# Antibody variants against a bacterial carbonic anhydrase

The target is a bacterial carbonic anhydrase: MRFCTVINCMDGRVQLPVIQYLQNRFNCEYVDVISEPGPNRILAEQTDSTLIASILSRLTISVDKHQSRQIAVVGHHDCAGNPVSKETQLEHLHKAVQFIARRYPEHTVIGLWVDENWRVEEVC

The starting antibody Fv, with heavy (HC) and light (LC) chains each numbered sequentially: VH: QVQLQQSGPRLVRPSQTLSLTCAISGDSVSAEDVDWSWIRQSPSRGLEWLGRTTAFPELKNDYAVSVKSRITVNPDTSRNQFTLQLNSVTPEDTALYYCAREPWKGDDFDIWGQGTLVTVSS VL: QSALTQPASVSGSPGQSITISCTGTSSDSIPYYFVSWYQQHPDKAPKVLLYEDSKRASGVSSRFSGSKSGNTASLTISGLQAEDQADYHCSSYITGLGDVFGGGTKLTVL

This is the structural model for those sequences.
């Protein structure tokens, strides 16, 4: 059984597109989901250390219990938890990916953008 | 006010283990939003990050590829400190060694120890 | 050889502005990762000046500013003062290598 992990927005419009992208991209059967409103902003801005610690705790469960070696972080069009321009969301996404990658240096960490047509693009 | 105080020997023989200690005041080695790192500096290589220890969500150590086979970084919550052990040293390990705090916010080394010059020679 | 390239030295006169560059050796090095800048006076530990490419650390003068364009980050010091004479280091995370520092730049104030 192969698992990968995604730190995704709770927005229902991005769940299936992201899961399906990752299943193909990482050749994994299951995708563990860690859900927040605008997770790219949360991880980039670092204003709530308790919430970030909770995200990392859940990520560690996925890595240790399911042997996940591939991790994605998601930003998307029309995100209520991060209601800023695509350019700003991508800046947040790059910050978030860097933060996760530094703490899981032996894992693959990527950033995904879900556009206005709900299509997934790997942007970092 | 967070301060880092280093201690350890200034001379180590080749093939021995270099051991340094970084004592923390004003913060905790087990803080959930901070990593603790060792960095060294030499004229030939400049500043070189060696490794870090992270307490949360569980103890995790990350090491630079160049020293990964020889390095250990250990936190000690009872003394509120963390240590560097570098095995099998050679004269190329002669450097000024720093410990540093790396808060999760900012991804920078914001507080540094005073530095310890370690010479590896016979 | 560092994955981040800085000039070995730069110089300027009091009151001038100078810029120190930090360039990744691969085109994918730093466009995606934040760059930090550190000032180091002789016999002192480095001190963070900038993080996240351009944000000033607490207590750092607005004379220090940063930018990043593509694979090159820049530290600019305006209104150069004698106490700015120091070594300056950039750093970033580099995929496959971890945290990396540039080779450092010695700034001389003439």
């Amino acid at each position: 059984m192969r698992f990968c992990t995604v730190i995704n927005c709770m927005d229902g419009r991005v769940q299936l597109p992201v899961i399906q992208y990752l299943q193909n991209r990482f050749n994994c059967e299951y995708v563990d989901v860690i859900s927040e409103p605008g997770p790219n902003r949360i991880l980039a801005e670092q204003t709530d250390s308790t919430l970030i610690a909770s995200i990392l705790s859940r990520l560690t469960i996925s890595v240790d219990k399911h042997q996940s070696r591939q991790i994605a972080v998601v930003g998307h069009h029309d995100c209520a938890g991060n209601p800023v321009s695509k350019e700003t969301q991508l800046e947040h996404l790059h910050k978030a990916v860097q933060f996760i990658a530094r703490r899981y240096p032996e894992h693959t960490v990527i950033g995904l953008w879900v556009d206005e047509n709900w299509r997934v693009e790997e942007v970092c | 006010q967070v301060q880092l105080q280093q201690s350890g020997p200034r001379l180590v023989r080749p093939s021995q283990t270099l051991s340094l200690t970084c004592a923390i005041s004003g913060d905790s080695v087990s803080a959930e939003d901070v990593d603790w790192s060792w960095i060294r500096q030499s004229p030939s290589r400049g500043l070189e990050w060696l490794g870090r220890t992270t307490a949360f969500p569980e103890l995790k150590n990350d090491y630079a590829v160049s020293v990964k086979s020889r390095i250990t970084v250990n936190p000690d919550t009872s003394r509120n400190q963390f240590t560097l052990q570098l095995n099998s040293v050679t004269p190329e390990d002669t450097a000024l060694y720093y410990c540093a705090r790396e808060p999760w916010k900012g991804d920078d080394f914001d507080i540094w120890g005073q530095g310890t010059l370690v010479t590896v020679s016979s | 050889q560092s994955a981040l390239t800085q000039p070995a030295s730069v110089s300027g006169s009091p009151g001038q502005s100078i810029t120190i560059s930090c360039t990744g050796t691969s085109s994918d090095s730093i466009p995606y990762y934040f760059v930090s800048w550190y000032q180091q006076h002789p016999d002192k530990a480095p001190k963070v000046l900038l993080y996240e490419d351009s944000k000033r650390a607490s207590g750092v003068s607005s004379r220090f500013s940063g930018s990043k364009s593509g694979n090159t980050a820049s530290l600019t010091i305006s209104g150069l003062q004698a106490e700015d004479q120091a070594d300056y280091h950039c750093s970033s995370y580099i995929t496959g290598l971890g945290d990396v520092f540039g080779g450092g730049t010695k700034l001389t104030v003439l």

All structures and outcomes here are computed predictions, and none has been measured.

## LC Glu52→Val and LC Lys55→Phe

What happens when two charged CDR-L2 residues become hydrophobic? The predicted effect is strongly negative, so the starting design remains the baseline. LC Glu52 forms a salt bridge with target Lys95, while LC Lys55 puts a like charge nearby. The candidate cannot be placed reliably on the target. Losing the bridge may contribute, but the two mutations cannot be separated.

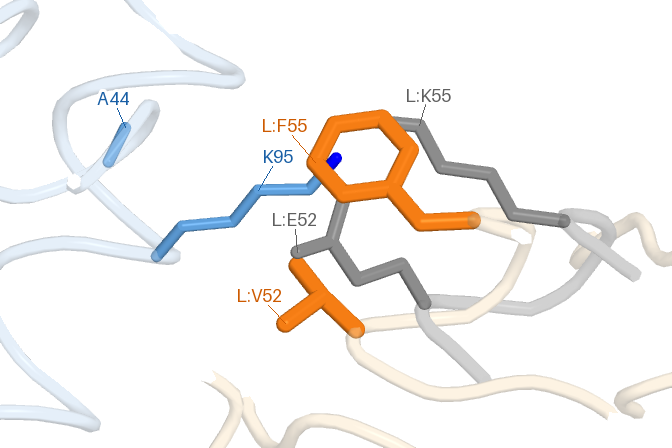
LC Glu52→Val and Lys55→Phe beside target Ala44 and Lys95, with old side chains gray, new ones orange and target residues blue. In every panel, a dashed line is a polar contact in that particular model; the description keeps to bonds found in a majority of the models.

## HC Asp33→Ile

Does a hydrophobic side chain suit this CDR-H1 position? Predicted binding is essentially unchanged, and the baseline stays. Aspartate only grazes target Ser49, whereas isoleucine packs against it, apparently gaining little from so small and polar a partner.

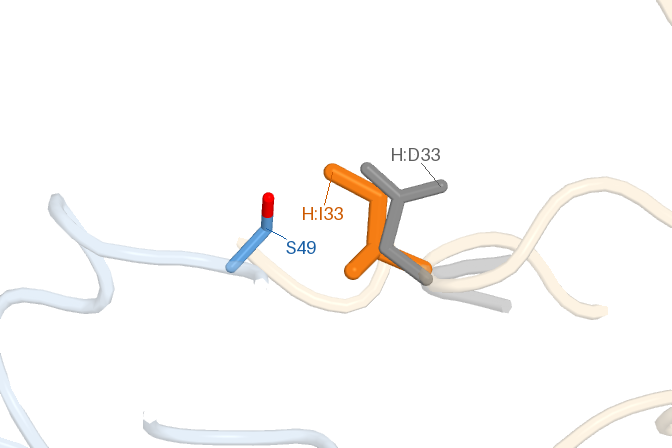
HC Asp33→Ile beside target Ser49.

## HC Lys60→Arg and LC Tyr32→Thr

What about keeping a charge in CDR-H2 while removing a ring from CDR-L1? The predicted effect is neutral, and neither mutation is kept. HC Arg60 trades packing against target Arg103 and Tyr104 for a hydrogen bond to the Arg103 backbone. LC Tyr32 rests against target His94 and Cys124, while the smaller threonine merely skims His94 and Gln98. LC Tyr33 gains packing with target Ala101, so gains may offset losses.

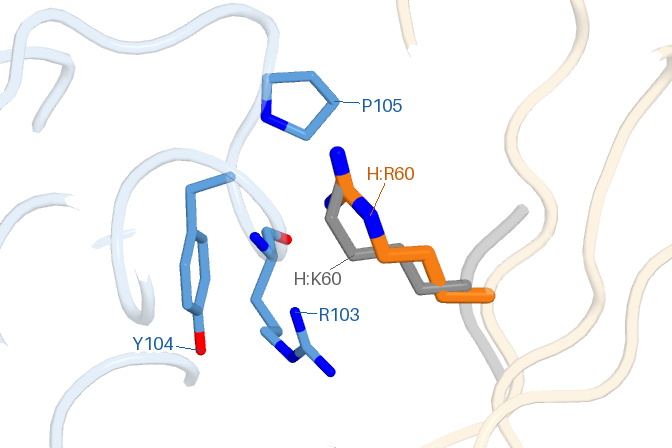
HC Lys60→Arg with target Arg103, Tyr104 and Pro105.

## HC Glu32→Asp

Does shortening an acidic side chain in CDR-H1 matter? Predicted binding hardly moves, so the baseline stands. Glutamate has no consistent partner, and aspartate hydrogen-bonds to target Ser49. Elsewhere, however, HC Asp107 loses its packing against target Arg102.

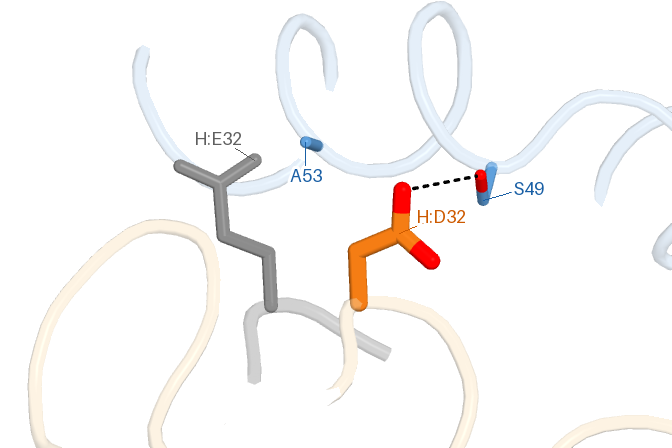
HC Glu32→Asp with target Ser49 and Ala53.

## HC Lys105→Val

How does valine fare in place of this CDR-H3 lysine? It is predicted to impair binding severely and is dropped. Lysine lies against target Gln46, and the candidate yields no dependable model of the complex. A short, branched side chain may lack the reach or charge needed here, or may reshape the loop.

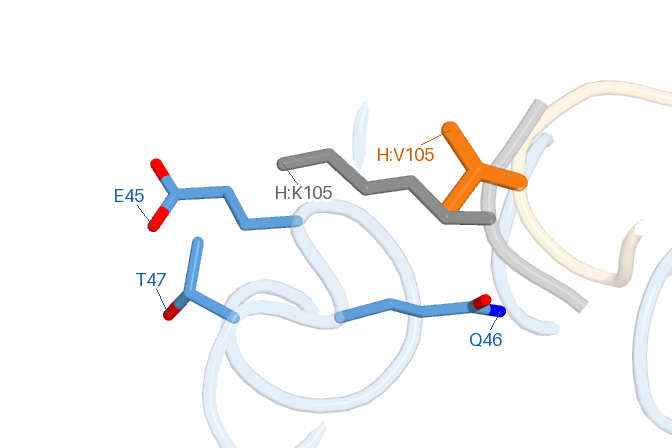
HC Lys105→Val with target Glu45, Gln46 and Thr47.

## LC Tyr32→Arg

What if this CDR-L1 ring gives way to a long, positive side chain? The mutation is predicted to improve binding, and the candidate becomes the baseline. Tyrosine packs against target His94 and Cys124. Arginine keeps the Cys124 contact and hydrogen-bonds to the backbone of target Val109, although HC Asp62 loses touch with target Pro105. The likely advantage is a donor long enough to reach that backbone, which threonine does not offer.

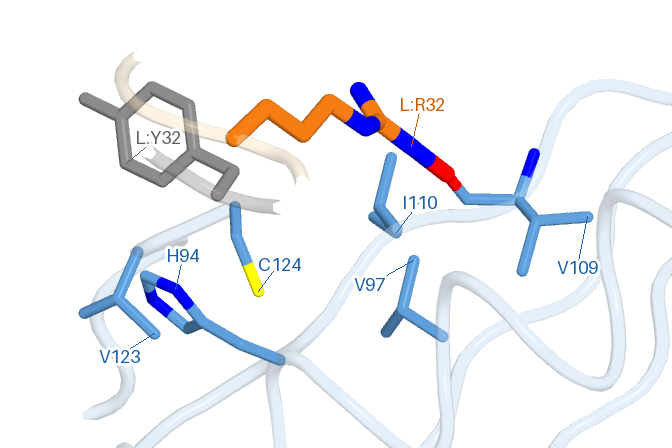
LC Tyr32→Arg with target residues including His94, Val109 and Cys124.

## HC Asp107→Asn and LC Phe34→Ile

What follows from removing a CDR-H3 charge and a CDR-L1 ring together? The predicted effect is negative, and the baseline holds. In that baseline, HC Asp107 hydrogen-bonds to target Gln98 and forms a salt bridge with target Arg102, whereas asparagine only brushes them. LC Ile34 keeps its backbone hydrogen bond to target Gln98 but loses the ring's packing against target Glu91 and His94. LC Arg32 also loses its bond to target Val109, while HC Asp35 gains a bridge to target Arg102. Neither mutation can be blamed alone.

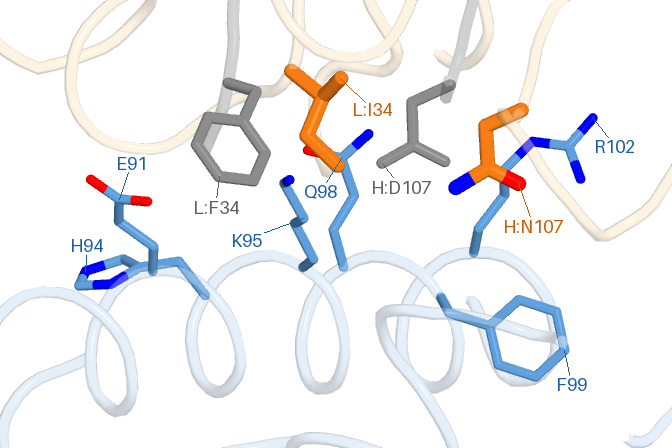
LC Phe34→Ile and HC Asp107→Asn with target residues including His94, Gln98 and Arg102.

## HC Lys60→Leu

How does a hydrophobic residue compare at this CDR-H2 position? Predicted binding is about the same, and lysine stays. Its hydrogen bond to the backbone of target Arg103 gives way to a glancing contact, suggesting that this bond contributes little.

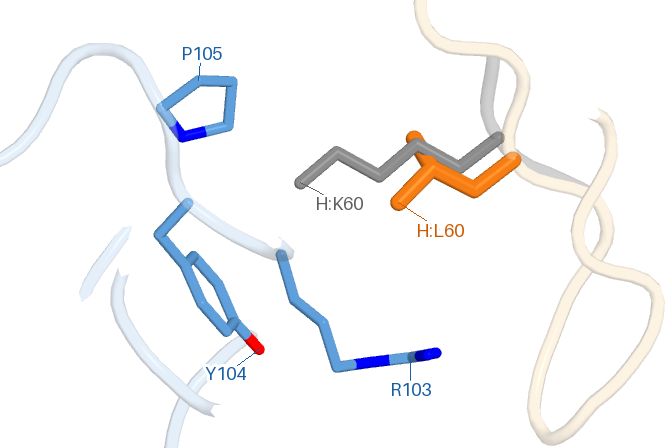
HC Lys60→Leu with target Arg103, Tyr104 and Pro105.

## HC Asp107→Gly

What if this CDR-H3 side chain disappears altogether? The predicted effect is neutral, leaving the baseline in place. Aspartate's contacts with target Gln98 and its bridge to target Arg102 vanish, but glycine's backbone hydrogen-bonds to that arginine. HC Pro57, Lys60 and Asp62 also gain packing, which may compensate.

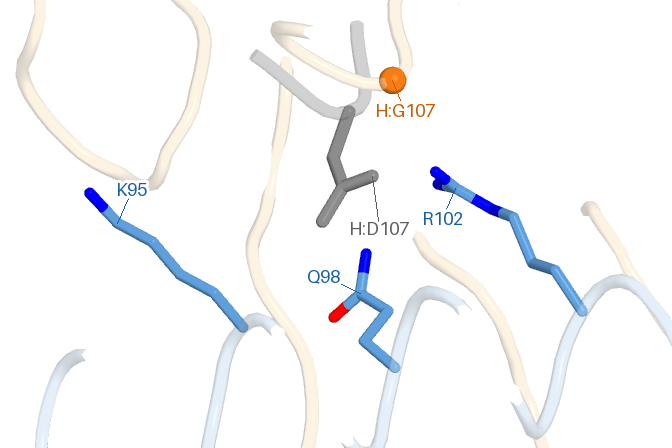
HC Asp107→Gly with target Lys95, Gln98 and Arg102.

## HC Thr54→Asp and HC Trp104→Tyr

How does a new CDR-H2 acid combine with a smaller CDR-H3 ring? The pair leaves predicted binding about level and is not kept. HC Asp54 turns a faint contact with target Arg103 into a salt bridge. HC Tyr104 still packs against target Gln46 and Phe99, but loses tryptophan's contacts with Ile52 and Arg103. The changes may cancel, or each may matter little.

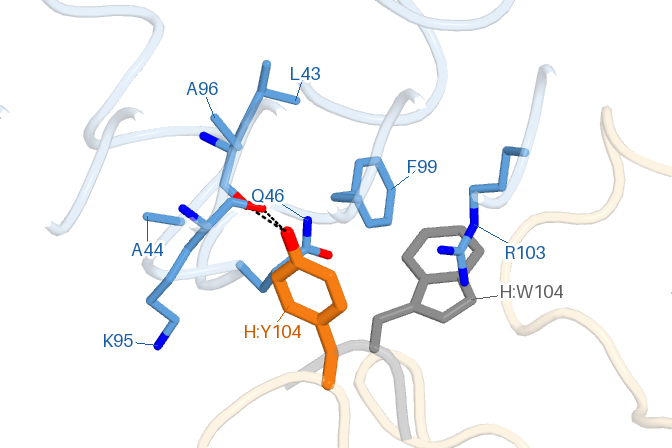
HC Trp104→Tyr with target residues including Gln46, Phe99 and Arg103.

## HC Glu32→Asp and HC Arg52→Tyr

What does the shorter CDR-H1 acid do alongside a tyrosine in CDR-H2? Together they are predicted to improve binding, and both enter the baseline. HC Asp32 adds packing to the hydrogen bond that glutamate by now makes with target Ser49. HC Arg52 holds a positive charge near target Arg102, whereas tyrosine packs against it. That target arginine also switches its salt bridge from HC Asp107 to HC Asp35. Relief of repulsion is the likelier explanation, since HC Glu32→Asp alone is neutral, albeit on an earlier baseline.

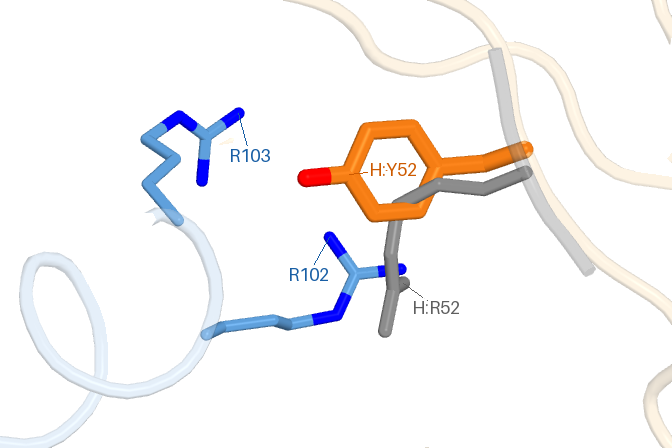
HC Arg52→Tyr with target Arg102 and Arg103.

## HC Lys60→Leu, LC Arg32→Met and LC Tyr33→Phe

What comes of removing polar groups across CDR-H2 and CDR-L1? The predicted effect is strongly negative, and none of these mutations is retained. In the baseline, HC Lys60 and LC Arg32 hydrogen-bond to the target backbone at Arg103 and Val109 respectively, while LC Tyr33 packs against target Gln98 and Ala101. The candidate has no trustworthy bound arrangement to compare. Because HC Leu60 is tolerated earlier, suspicion falls on the LC mutations, including methionine's inability to replace arginine as a donor.

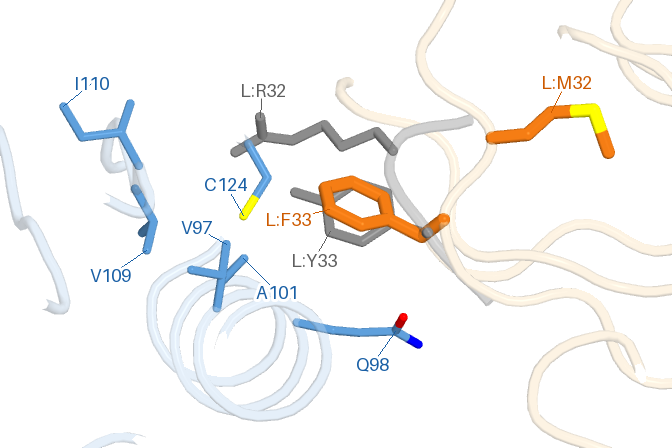
LC Arg32→Met and Tyr33→Phe, laid onto the baseline's pose, with target residues including Gln98, Ala101 and Val109.

## HC Tyr52→Arg, HC Pro103→Ala and LC Tyr33→Phe

What if arginine returns to CDR-H2 while CDR-H3 loses a proline and CDR-L1 a hydroxyl? This candidate is predicted to impair binding, so the baseline is unchanged. HC Arg52 again sets a like charge beside target Arg102, although HC Asp107 regains its bridge there. HC position 103 has no stable target contact either way, LC Phe33 packs as tyrosine does, and HC Lys105 leaves target Gln46. Renewed repulsion is plausible, but so is an altered loop shape.

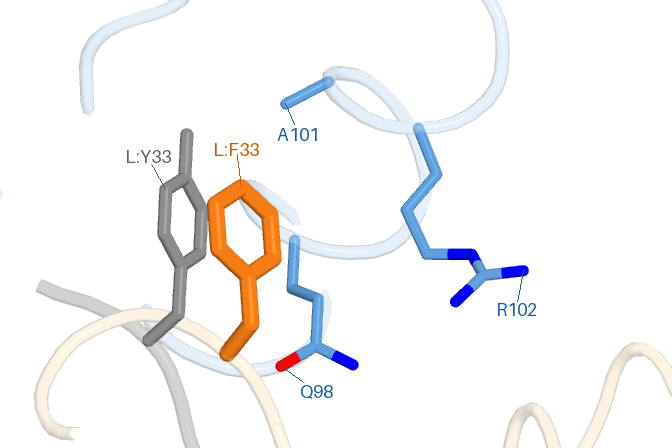
LC Tyr33→Phe with target Gln98, Ala101 and Arg102.

## HC Glu102→Leu, HC Gly106→Thr and HC Asp107→Gly

How does CDR-H3 fare after losing two acids and gaining a threonine? The predicted effect is positive, and all three mutations join the baseline. HC Leu102 packs against target Arg102 in place of a salt bridge. HC Thr106, like the glycine it replaces, has no regular target partner, and HC Gly107 gives up a hydrogen bond to target Gln98. Target Arg102 also loses its bridge to HC Asp35 and its packing with HC Tyr52, while LC Lys55 gains a bridge to target Glu91. Burying fewer acids may lower the cost of shedding water, though no single mutation can take the credit.

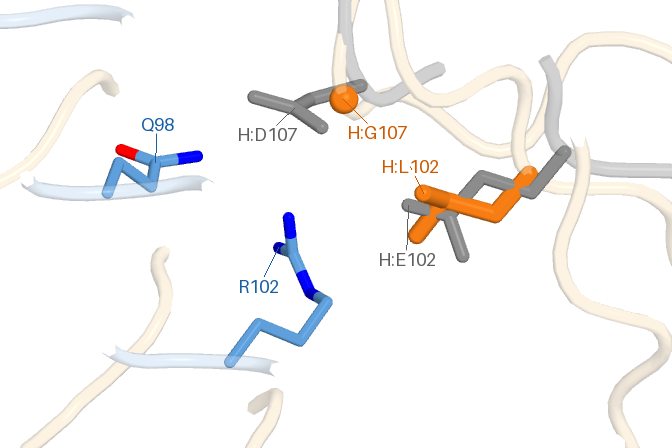
HC Glu102→Leu and Asp107→Gly with target Gln98 and Arg102.

## HC Leu102→Ile and LC Phe34→Trp

What about moving a branch point in CDR-H3 and enlarging a CDR-L1 ring? The pair is predicted to impair binding greatly and is set aside. Unlike leucine, HC Ile102 scarcely reaches target Arg102, while LC Trp34 keeps phenylalanine's contacts. HC Tyr52 loses a hydrogen bond to the target Arg102 backbone and HC Lys105 loses target Gln46, but HC Trp104 and Gly107 gain contacts. These mixed changes do not fully explain so large a drop.

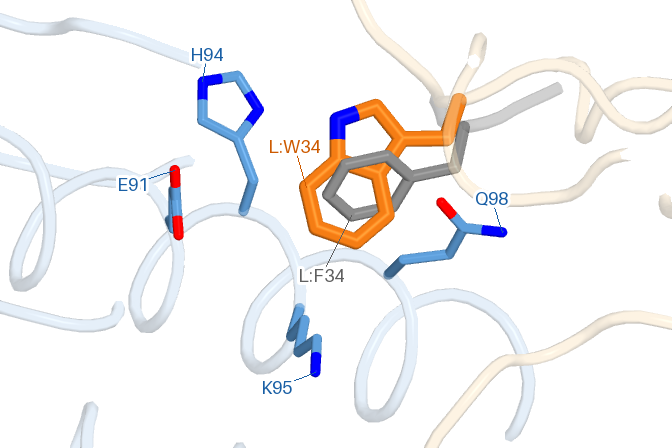
LC Phe34→Trp with target Glu91, His94, Lys95 and Gln98.

## What the predictions favor

The best design carries HC Glu32→Asp, Arg52→Tyr, Glu102→Leu, Gly106→Thr and Asp107→Gly, together with LC Tyr32→Arg. It is predicted to bind far better than the start, and its interface is modelled with confidence.

Its sequence is: VH: QVQLQQSGPRLVRPSQTLSLTCAISGDSVSADDVDWSWIRQSPSRGLEWLGYTTAFPELKNDYAVSVKSRITVNPDTSRNQFTLQLNSVTPEDTALYYCARLPWKTGDFDIWGQGTLVTVSS VL: QSALTQPASVSGSPGQSITISCTGTSSDSIPRYFVSWYQQHPDKAPKVLLYEDSKRASGVSSRFSGSKSGNTASLTISGLQAEDQADYHCSSYITGLGDVFGGGTKLTVL

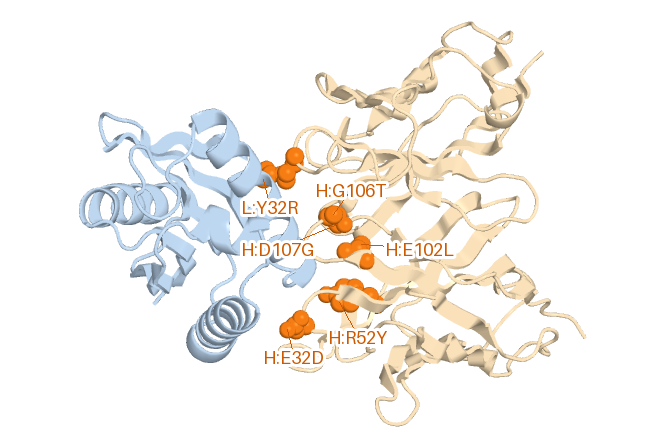
The final complex, with the target pale blue, the binder pale orange and side chains that differ from the start as orange spheres.

Around target Arg102 and Arg103, the predictions favor packing and hydrogen bonds alongside selected acids. HC Leu102 and Trp104 provide nonpolar surface, and HC Tyr52 hydrogen-bonds to both residues. LC Asp99 bridges to target Arg102, and HC Asp35 to target Arg103.

Along the same helix, they favor aromatic rings at LC positions 33, 34 and 93, with LC Glu52 and Lys55 pairing with target Lys95 and Glu91 respectively. They also favor a long donor, LC Arg32, for the target Val109 backbone, and lysine at HC position 105 against target Gln46. HC positions 33 and 60 appear more tolerant.

The predictions argue against valine at HC position 105 and, on evidence from combined mutations, against a positive charge at HC position 52, hydrophobic replacement of the CDR-L2 charges, stripping polar groups from CDR-L1, and pairing HC Ile102 with LC Trp34.